# Changing a nanobody against a Lactiplantibacillus helix-turn-helix protein

The target was a helix-turn-helix domain-containing protein from Lactiplantibacillus.

Target sequence: MKIVIGSKIKEQRQQHEWSQQTVAERLHVSRQTISKWELGKSYPDLELLVALSKLFAVSTDELLGLSRRPVQRPWWQLLLRKRSRTDMTVKWYSGGAGSGTCCCGHN

Starting nanobody, with both chains numbered sequentially: QVQLVESGGALVQPGGSLRLSCAASGFIFGPSTTRWYRQAPGKEREWVAGINDRGDIISYEDSVEGRFTISRDDARNTVYLQMNSLKPEDTAVYYCTKSVLPYGSYHYTRYWGQGTQVTVSS

The predicted pose of the binder on its target:
């Protein structure tokens, strides 16, 4: 559980469809350094942590596995779900061609 | 549960500009990052740009930096890619993706759009 940044680095690299070598070149480190980070055998220093955050476009907290709560969800999305009128506003998602009641107007 | 729809691809002349849109629908439950990729015929898909859910972390592939701008409109739940000074080398199918780390999950879920064709030709 405490080797979180390594798995985060690996997953972010794979989502970019990058090799370890590609990440290493972008950060000016060796490929072996990336491999050790991903295996939890070493850790990036603070400057490299910030560089990883920039490279992957994710926060340092996310890379460190701190605060995995969904704090970014827009409040209005929560209100829509809570109002249950979401069933009315998403009819076009579930409507068949013949329903005719699918209103693609306001949400 | 998240659906992404790209739009804005077109045929343009070299030096032209184009704005792609990636509209998301459905609910996002966790930190997320939106990224653009492109794939030209006969080439591997390549990353182009990314922007996090707060809009404060942005990155670009070297070949597009200074010409392309990624931005977001939270009210429309849409991410844009403004492409200026287009070159024939920018010809590709452009895909948006959204990578979400759902609440309570250790692993990202990645959603893809269908792609939109950009052609830069005289």
């Amino acid at each position: 559980m405490k080797i979180v940044i390594g798995s985060k680095i690996k997953e972010q690299r794979q989502q970019h469809e990058w090799s370890q070598q590609t990440v290493a070149e972008r950060l000016h480190v060796s490929r072996q350094t990336i491999s050790k980070w991903e295996l939890g055998k070493s850790y990036p220093d603070l400057e490299l942590l910030v560089a990883l955050s920039k490279l992957f476009a994710v926060s340092t907290d996310e890379l460190l596995g701190l605060s995995r709560r969904p704090v970014q969800r827009p409040w209005w999305q929560l209100l829509l779900r809570k109002r249950s009128r979401t069933d009315m506003t998403v009819k076009w998602y579930s409507g068949g061609a013949g329903s005719g009641t699918c209103c693609c107007g306001h949400n | 549960q998240v659906q992404l729809v790209e739009s804005g691809g077109a045929l343009v002349q070299p030096g032209g500009s184009l704005r792609l849109s990636c509209a998301a629908s459905g609910f996002i439950f966790g930190p997320s990052t939106t990224r653009w990729y492109r794939q030209a015929p006969g080439k591997e898909r390549e990353w182009v740009a990314g922007i996090n859910d707060r809009g404060d972390i942005i990155s670009y592939e070297d070949s597009v930096e200074g010409r392309f701008t990624i931005s977001r409109d939270d009210a429309r739940n849409t991410v844009y890619l403004q492409m200026n000074s287009l070159k024939p080398e920018d010809t590709a199918v452009y895909y948006c993706t959204k990578s979400v780390l759902p609440y309570g999950s250790y692993h990202y879920t990645r959603y893809w759009g269908q792609g939109t064709q950009v052609t830069v030709s005289s």

Every effect reported here, like every structure, came from a computational prediction rather than a measurement.

## I57V

Changing I57 to valine in CDR2 left predicted affinity about the same, so the starting design remained the parent sequence. The isoleucine had rested against the target's A57, V58 and S59, while valine, one carbon smaller, reached only the first two. The binder shifted, losing hydrogen bonds to target K54 and L55 and gaining one to H16.

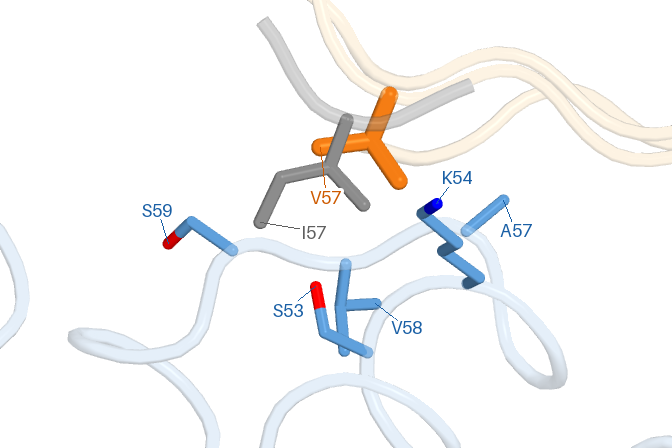
I57V beside target S53, K54, A57, V58 and S59, with the old side chain gray, the new one orange and target residues blue. In every panel, a dashed line is a polar contact in that particular model; the text counts only contacts that most of the models share.

## P31Q, D53S and I58A

Combining P31Q in CDR1 with D53S and I58A in CDR2 had a negative predicted effect. Binder position 31 only grazed the target before and after, and position 53 made no stable contact. Position 58 lost its backbone hydrogen bond to target K54, and neighboring I57 came off target V58. Those losses may have mattered, but the changes were not tested separately.

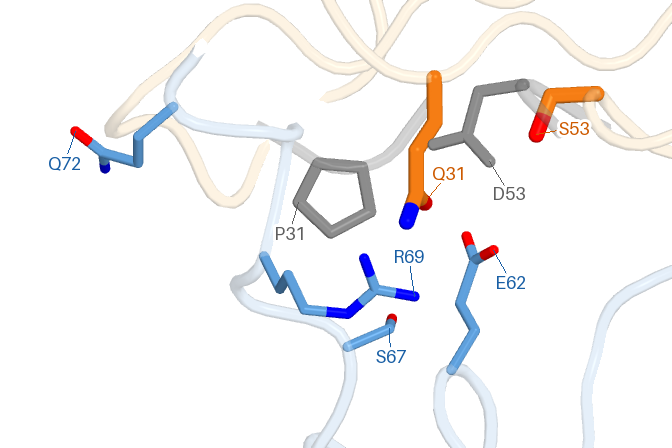
P31Q and D53S with target E62, S67, R69 and Q72.

## R35L

The CDR1 variant R35L was predicted to bind far more weakly. The arginine had lain against target H16 and hydrogen-bonded to Q12, Q15, H16 and the backbone of F56. A leucine side chain can make none of those bonds, which probably explains the drop, although the variant could not be placed reliably on the target.

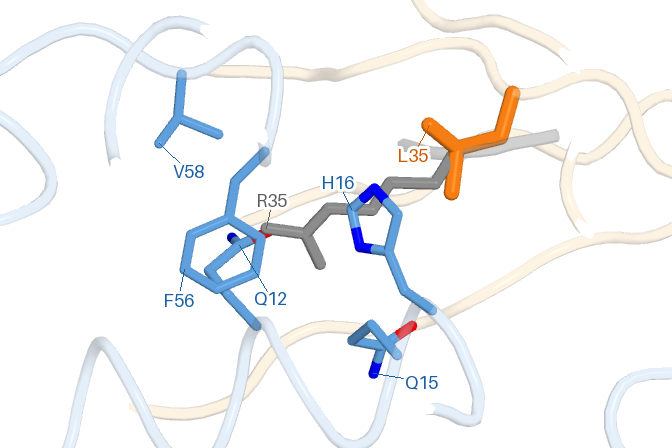
R35L with target Q12, Q15, H16, F56 and V58.

## N52V

N52V, in CDR2, was expected to reduce affinity sharply. The asparagine had only brushed target A57, yet with valine no dependable binding pose emerged. The contacts did not explain so large an effect; perhaps the asparagine supported the shape of its own loop.

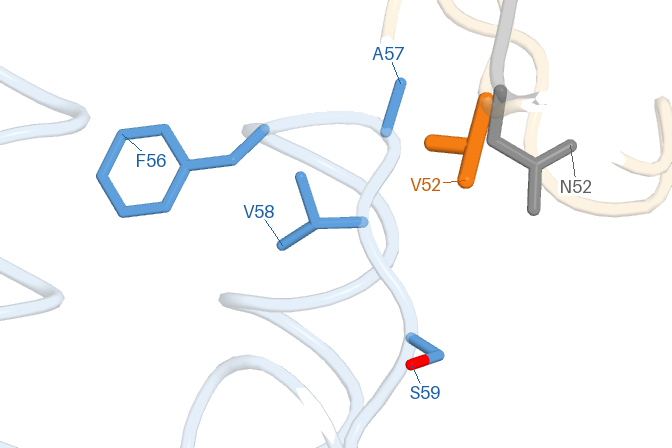
The N52V variant laid onto the parent's pose, near target F56, A57, V58 and S59.

## L101R

With L101R in CDR3, the nanobody was predicted to bind more tightly. The leucine had made only glancing contact with target K8. Arginine packed against target E62 and formed a salt bridge with it, and the binder's P31 settled against the same glutamate. Pairing with that acid apparently outweighed the cost of placing a positive charge near K8. This variant became the parent sequence.

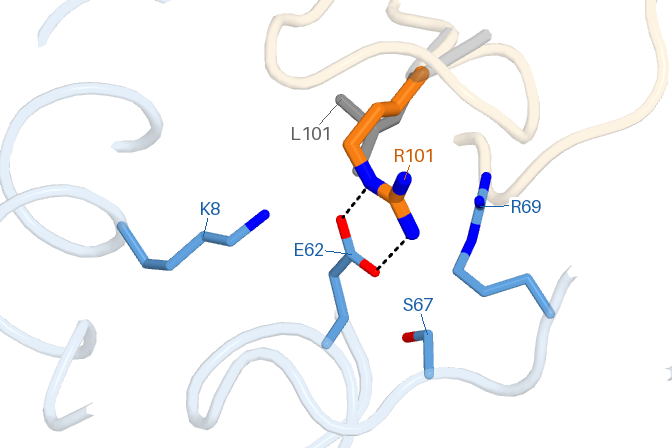
L101R with target K8, E62, S67 and R69, the old binder laid onto the new pose.

## N52D

The predicted effect of N52D was negative. Both side chains barely reached target A57, so the contacts offered no explanation. Aspartate is close to asparagine in shape, but it carries a charge and lacks the amide's hydrogen bond donor, and either difference could have counted.

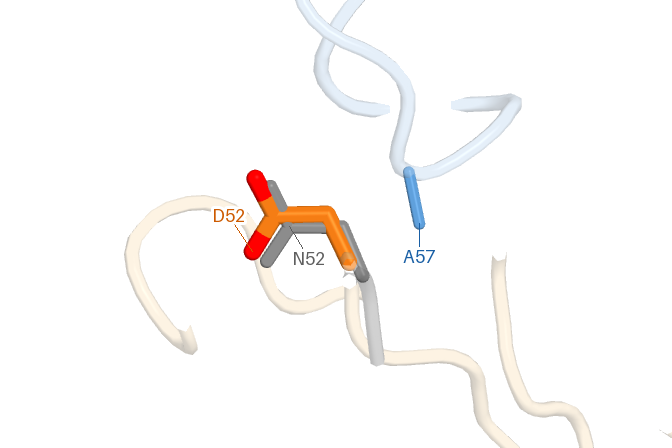
N52D next to target A57.

## F29D

Replacing F29 in CDR1 with aspartate was expected to enhance affinity. The phenylalanine had no lasting contact with the target, whereas aspartate formed a salt bridge with R69 in a target loop. The binder's Y108 lost its packing against target Q12 and Q15, but the new charge pair seemed to be worth more. F29D joined L101R in the parent sequence.

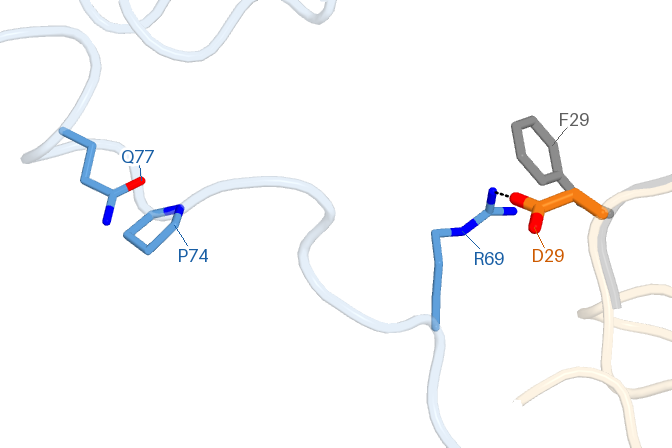
F29D with target R69, P74 and Q77.

## D29Y, Y103E and Y108S

A variant carrying D29Y and the CDR3 changes Y103E and Y108S was predicted to bind more weakly. Position 29 exchanged its salt bridge with target R69 for packing against Q77. Y103 had covered target R68, R69 and P70 and hydrogen-bonded to the R68 backbone, while glutamate only grazed P70. Serine at 108 kept the backbone hydrogen bond to target E11 but lost the tyrosine's packing and its bonds to Q12 and E62. The pose also moved, and no single change could be blamed from this variant.

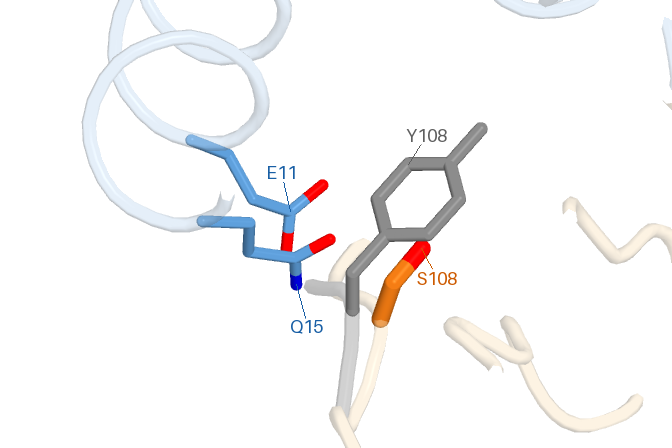
Y108S with target E11 and Q15, the old binder laid onto the new pose.

## D29G

On its own, D29G had a negative predicted effect. Glycine left nothing to pair with target R69, the binder shifted, and its Y103 no longer packed against target R68. This suggested that F29D had helped by adding an acid, beyond simply removing a bulky ring.

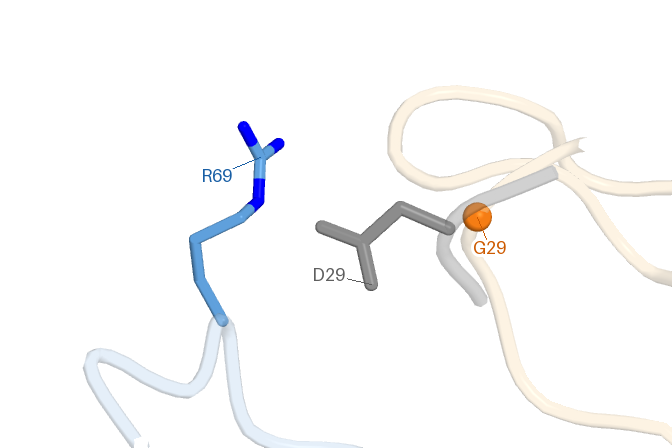
D29G with target R69.

## G50N, Y103R and Y108W

Together, G50N in CDR2, Y103R and Y108W were expected to reduce affinity. N50 added hydrogen bonds to target H16 and the L55 backbone, and W108 spread over target E11, Q15, V58 and E62. R103, however, contacted target V71 in place of R68 to P70, possibly repelled by the arginines there. In the altered pose, the binder's D29 lost its salt bridge. The added contacts apparently did not make up for what was disturbed.

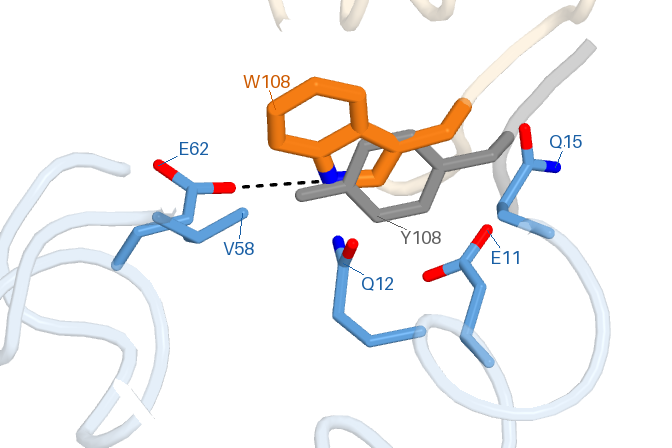
Y108W with target E11, Q12, Q15, V58 and E62.

## R35T

R35T weakened predicted binding. Threonine is polar but short, and it barely reached target H16, giving up the arginine's hydrogen bonds to Q12, H16 and the F56 backbone. In the binder's framework, W47 lost contact with target H16, and E61 lost its salt bridge to target R26. Taken with R35L, this suggested that the site needed both reach and hydrogen bond donors.

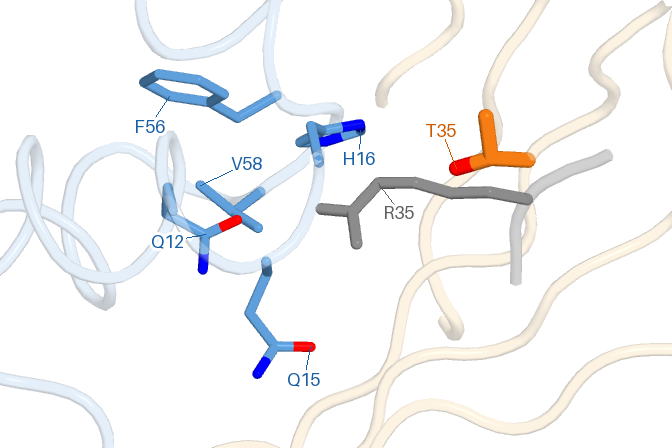
R35T with target Q12, Q15, H16, F56 and V58.

## R101N

The predicted effect of R101N was strongly negative. Asparagine still hydrogen-bonded to target E62, but the salt bridge and packing were gone. The binder's Y108 also lost its hold on E62 and its backbone bond to target E11. A short, neutral amide seemed a poor substitute for the long, charged arginine, which may also have helped position the rest of CDR3.

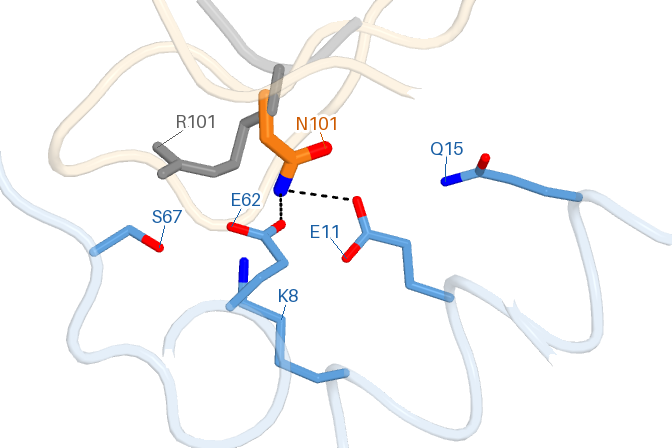
R101N with target K8, E11, Q15, E62 and S67.

## S59G

Predicted affinity was essentially unchanged by S59G in the binder's CDR2, and the change was not kept. The serine had packed against target K54 and hydrogen-bonded to the backbones of K54 and L55. Glycine only skimmed K54 in a shifted pose, so those bonds appeared to contribute little overall.

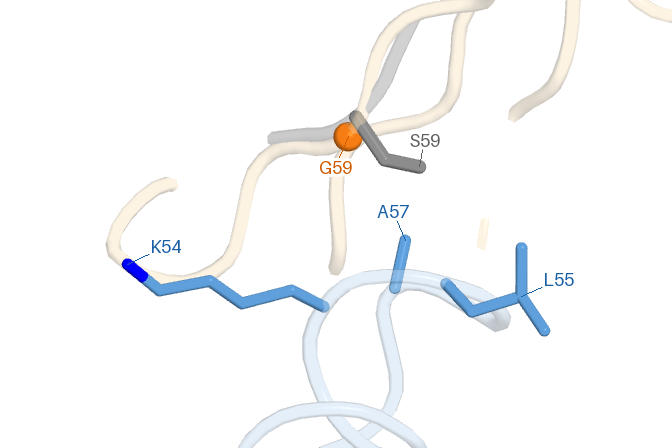
Binder S59G with target K54, L55 and A57.

## Y108D

The Y108D variant was predicted to bind about as tightly as the parent sequence, which stayed as it was. Aspartate kept hydrogen bonds to target E11 and Q12, added one to Q15, and formed a salt bridge with K8. It also sat close to the target's acidic E11 and E62, and the binder's R110 lost its salt bridge to target E17. The gains and penalties plausibly canceled.

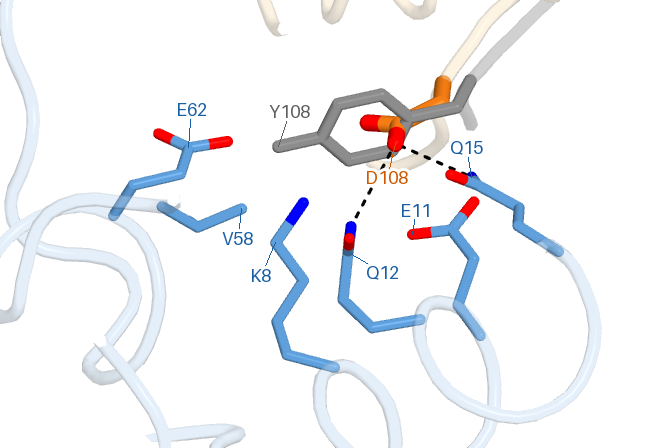
Y108D with target K8, E11, Q12, Q15, V58 and E62.

## D29S

D29S was expected to reduce affinity. Serine made no stable target contact, so the salt bridge to R69 disappeared, as did a hydrogen bond from binder Y37 to target H16. Like the glycine result, this pointed to negative charge as the useful feature at position 29.

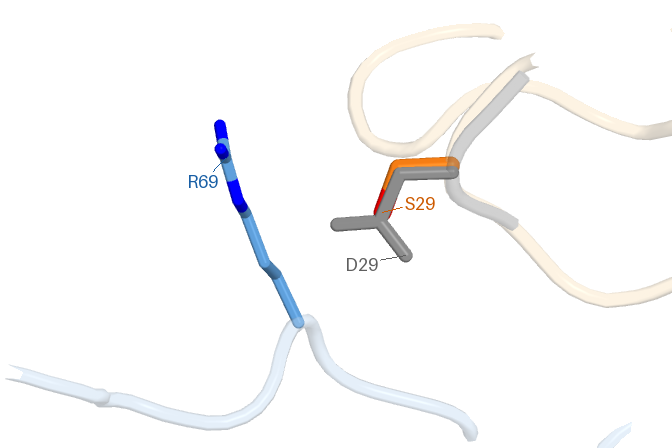
D29S with target R69.

## I57S, Y103T and Y106K

With I57S, Y103T and Y106K, the nanobody was predicted to bind much more weakly. The serine still touched target A57 but no longer target S59, and T103 lost the tyrosine's contacts with target R68 to P70. CDR3 position 106 only brushed target K8 and E11 either way. The pose moved and the binder's D29 lost its salt bridge. Losing Y103 was a plausible contributor, though it was not isolated.

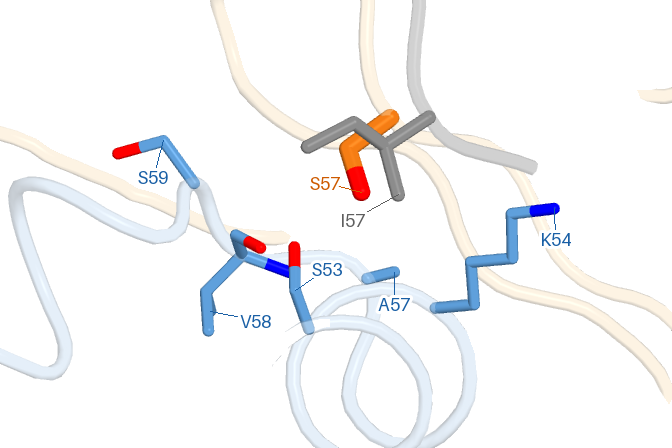
I57S with target S53, K54, A57, V58 and S59.

## T34N, Y108S and R110Q

The combination of T34N in CDR1 with Y108S and R110Q in CDR3 had a positive predicted effect. Position 34 had no steady contact before or after. S108 gave up the tyrosine's packing and its bonds to target Q12 and E62, but kept the backbone bond to E11 and added a side-chain bond to it. Q110 retained the arginine's contacts with target Q15 while losing the salt bridge to E17.

Elsewhere, binder H107 gained a hydrogen bond to target E11, and binder R35 gained one to target Q15. Smaller side chains may have let CDR3 fit this helix better, but the credit belonged to the three changes as a set. All were carried into the parent sequence.

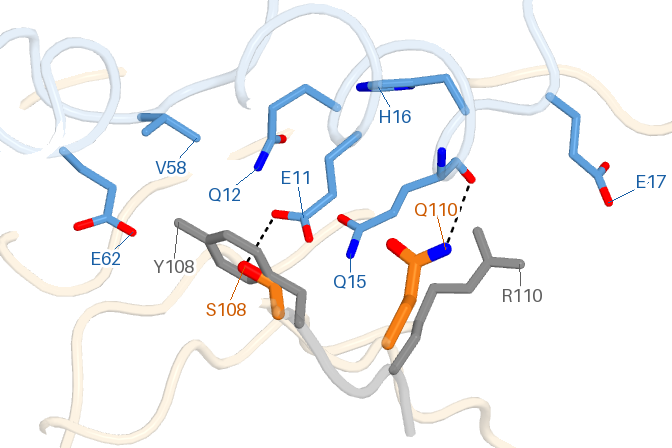
Y108S and R110Q with target E11, Q12, Q15, H16, E17, V58 and E62.

## G50L

G50L was expected to reduce affinity greatly. The glycine had made only marginal contact with target A57, and the leucine variant gave no trustworthy pose to inspect. One possibility was that a bulky hydrophobic side chain did not fit there.

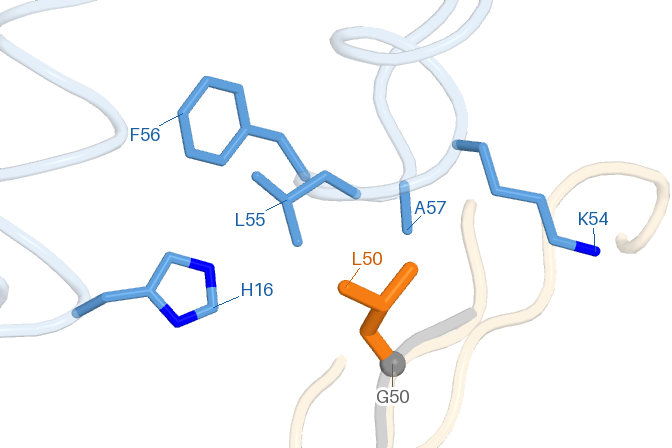
The G50L variant laid onto the parent's pose, near target H16, K54, L55, F56 and A57.

## The final design: F29D, T34N, L101R, Y108S and R110Q

The best design carried these five changes. It was predicted to bind far more tightly than the starting nanobody, with a confidently modelled interface.

Final sequence: QVQLVESGGALVQPGGSLRLSCAASGFIDGPSTNRWYRQAPGKEREWVAGINDRGDIISYEDSVEGRFTISRDDARNTVYLQMNSLKPEDTAVYYCTKSVRPYGSYHSTQYWGQGTQVTVSS

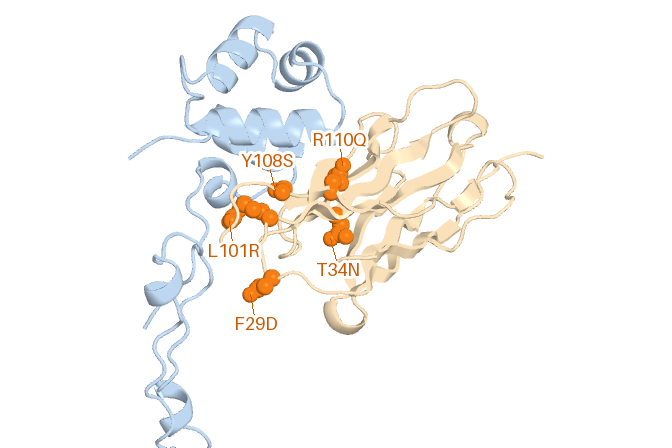
The final complex, with the target pale blue, the binder pale orange and side chains that differ from the start as orange spheres.

## What this target wants from a binder

The predictions favored arginine at binder position 35, reaching target Q12, Q15, H16 and the F56 backbone. They also favored two charge pairs: arginine at 101 against target E62, and aspartate at 29 against target R69. Every replacement of these three residues weakened predicted binding. Framework residues Y37, R45, W47 and E61 contacted the target's H16 to W18 stretch and R26, but were never changed.

Tyrosine at 103, lying over target R68 to P70, looked worth keeping, although it was only replaced alongside other changes. Serine at 108 and glutamine at 110 suited the target helix around E11 and Q15 when combined with T34N. Valine at binder position 57, glycine at 59 and aspartate at 108 were each tolerated.

The predictions argued against shorter, uncharged side chains at 35 or 101, a neutral residue at 29, leucine at 50, and valine or aspartate at 52. The binder's G50 and N52 hardly touched the target, yet both were best left alone.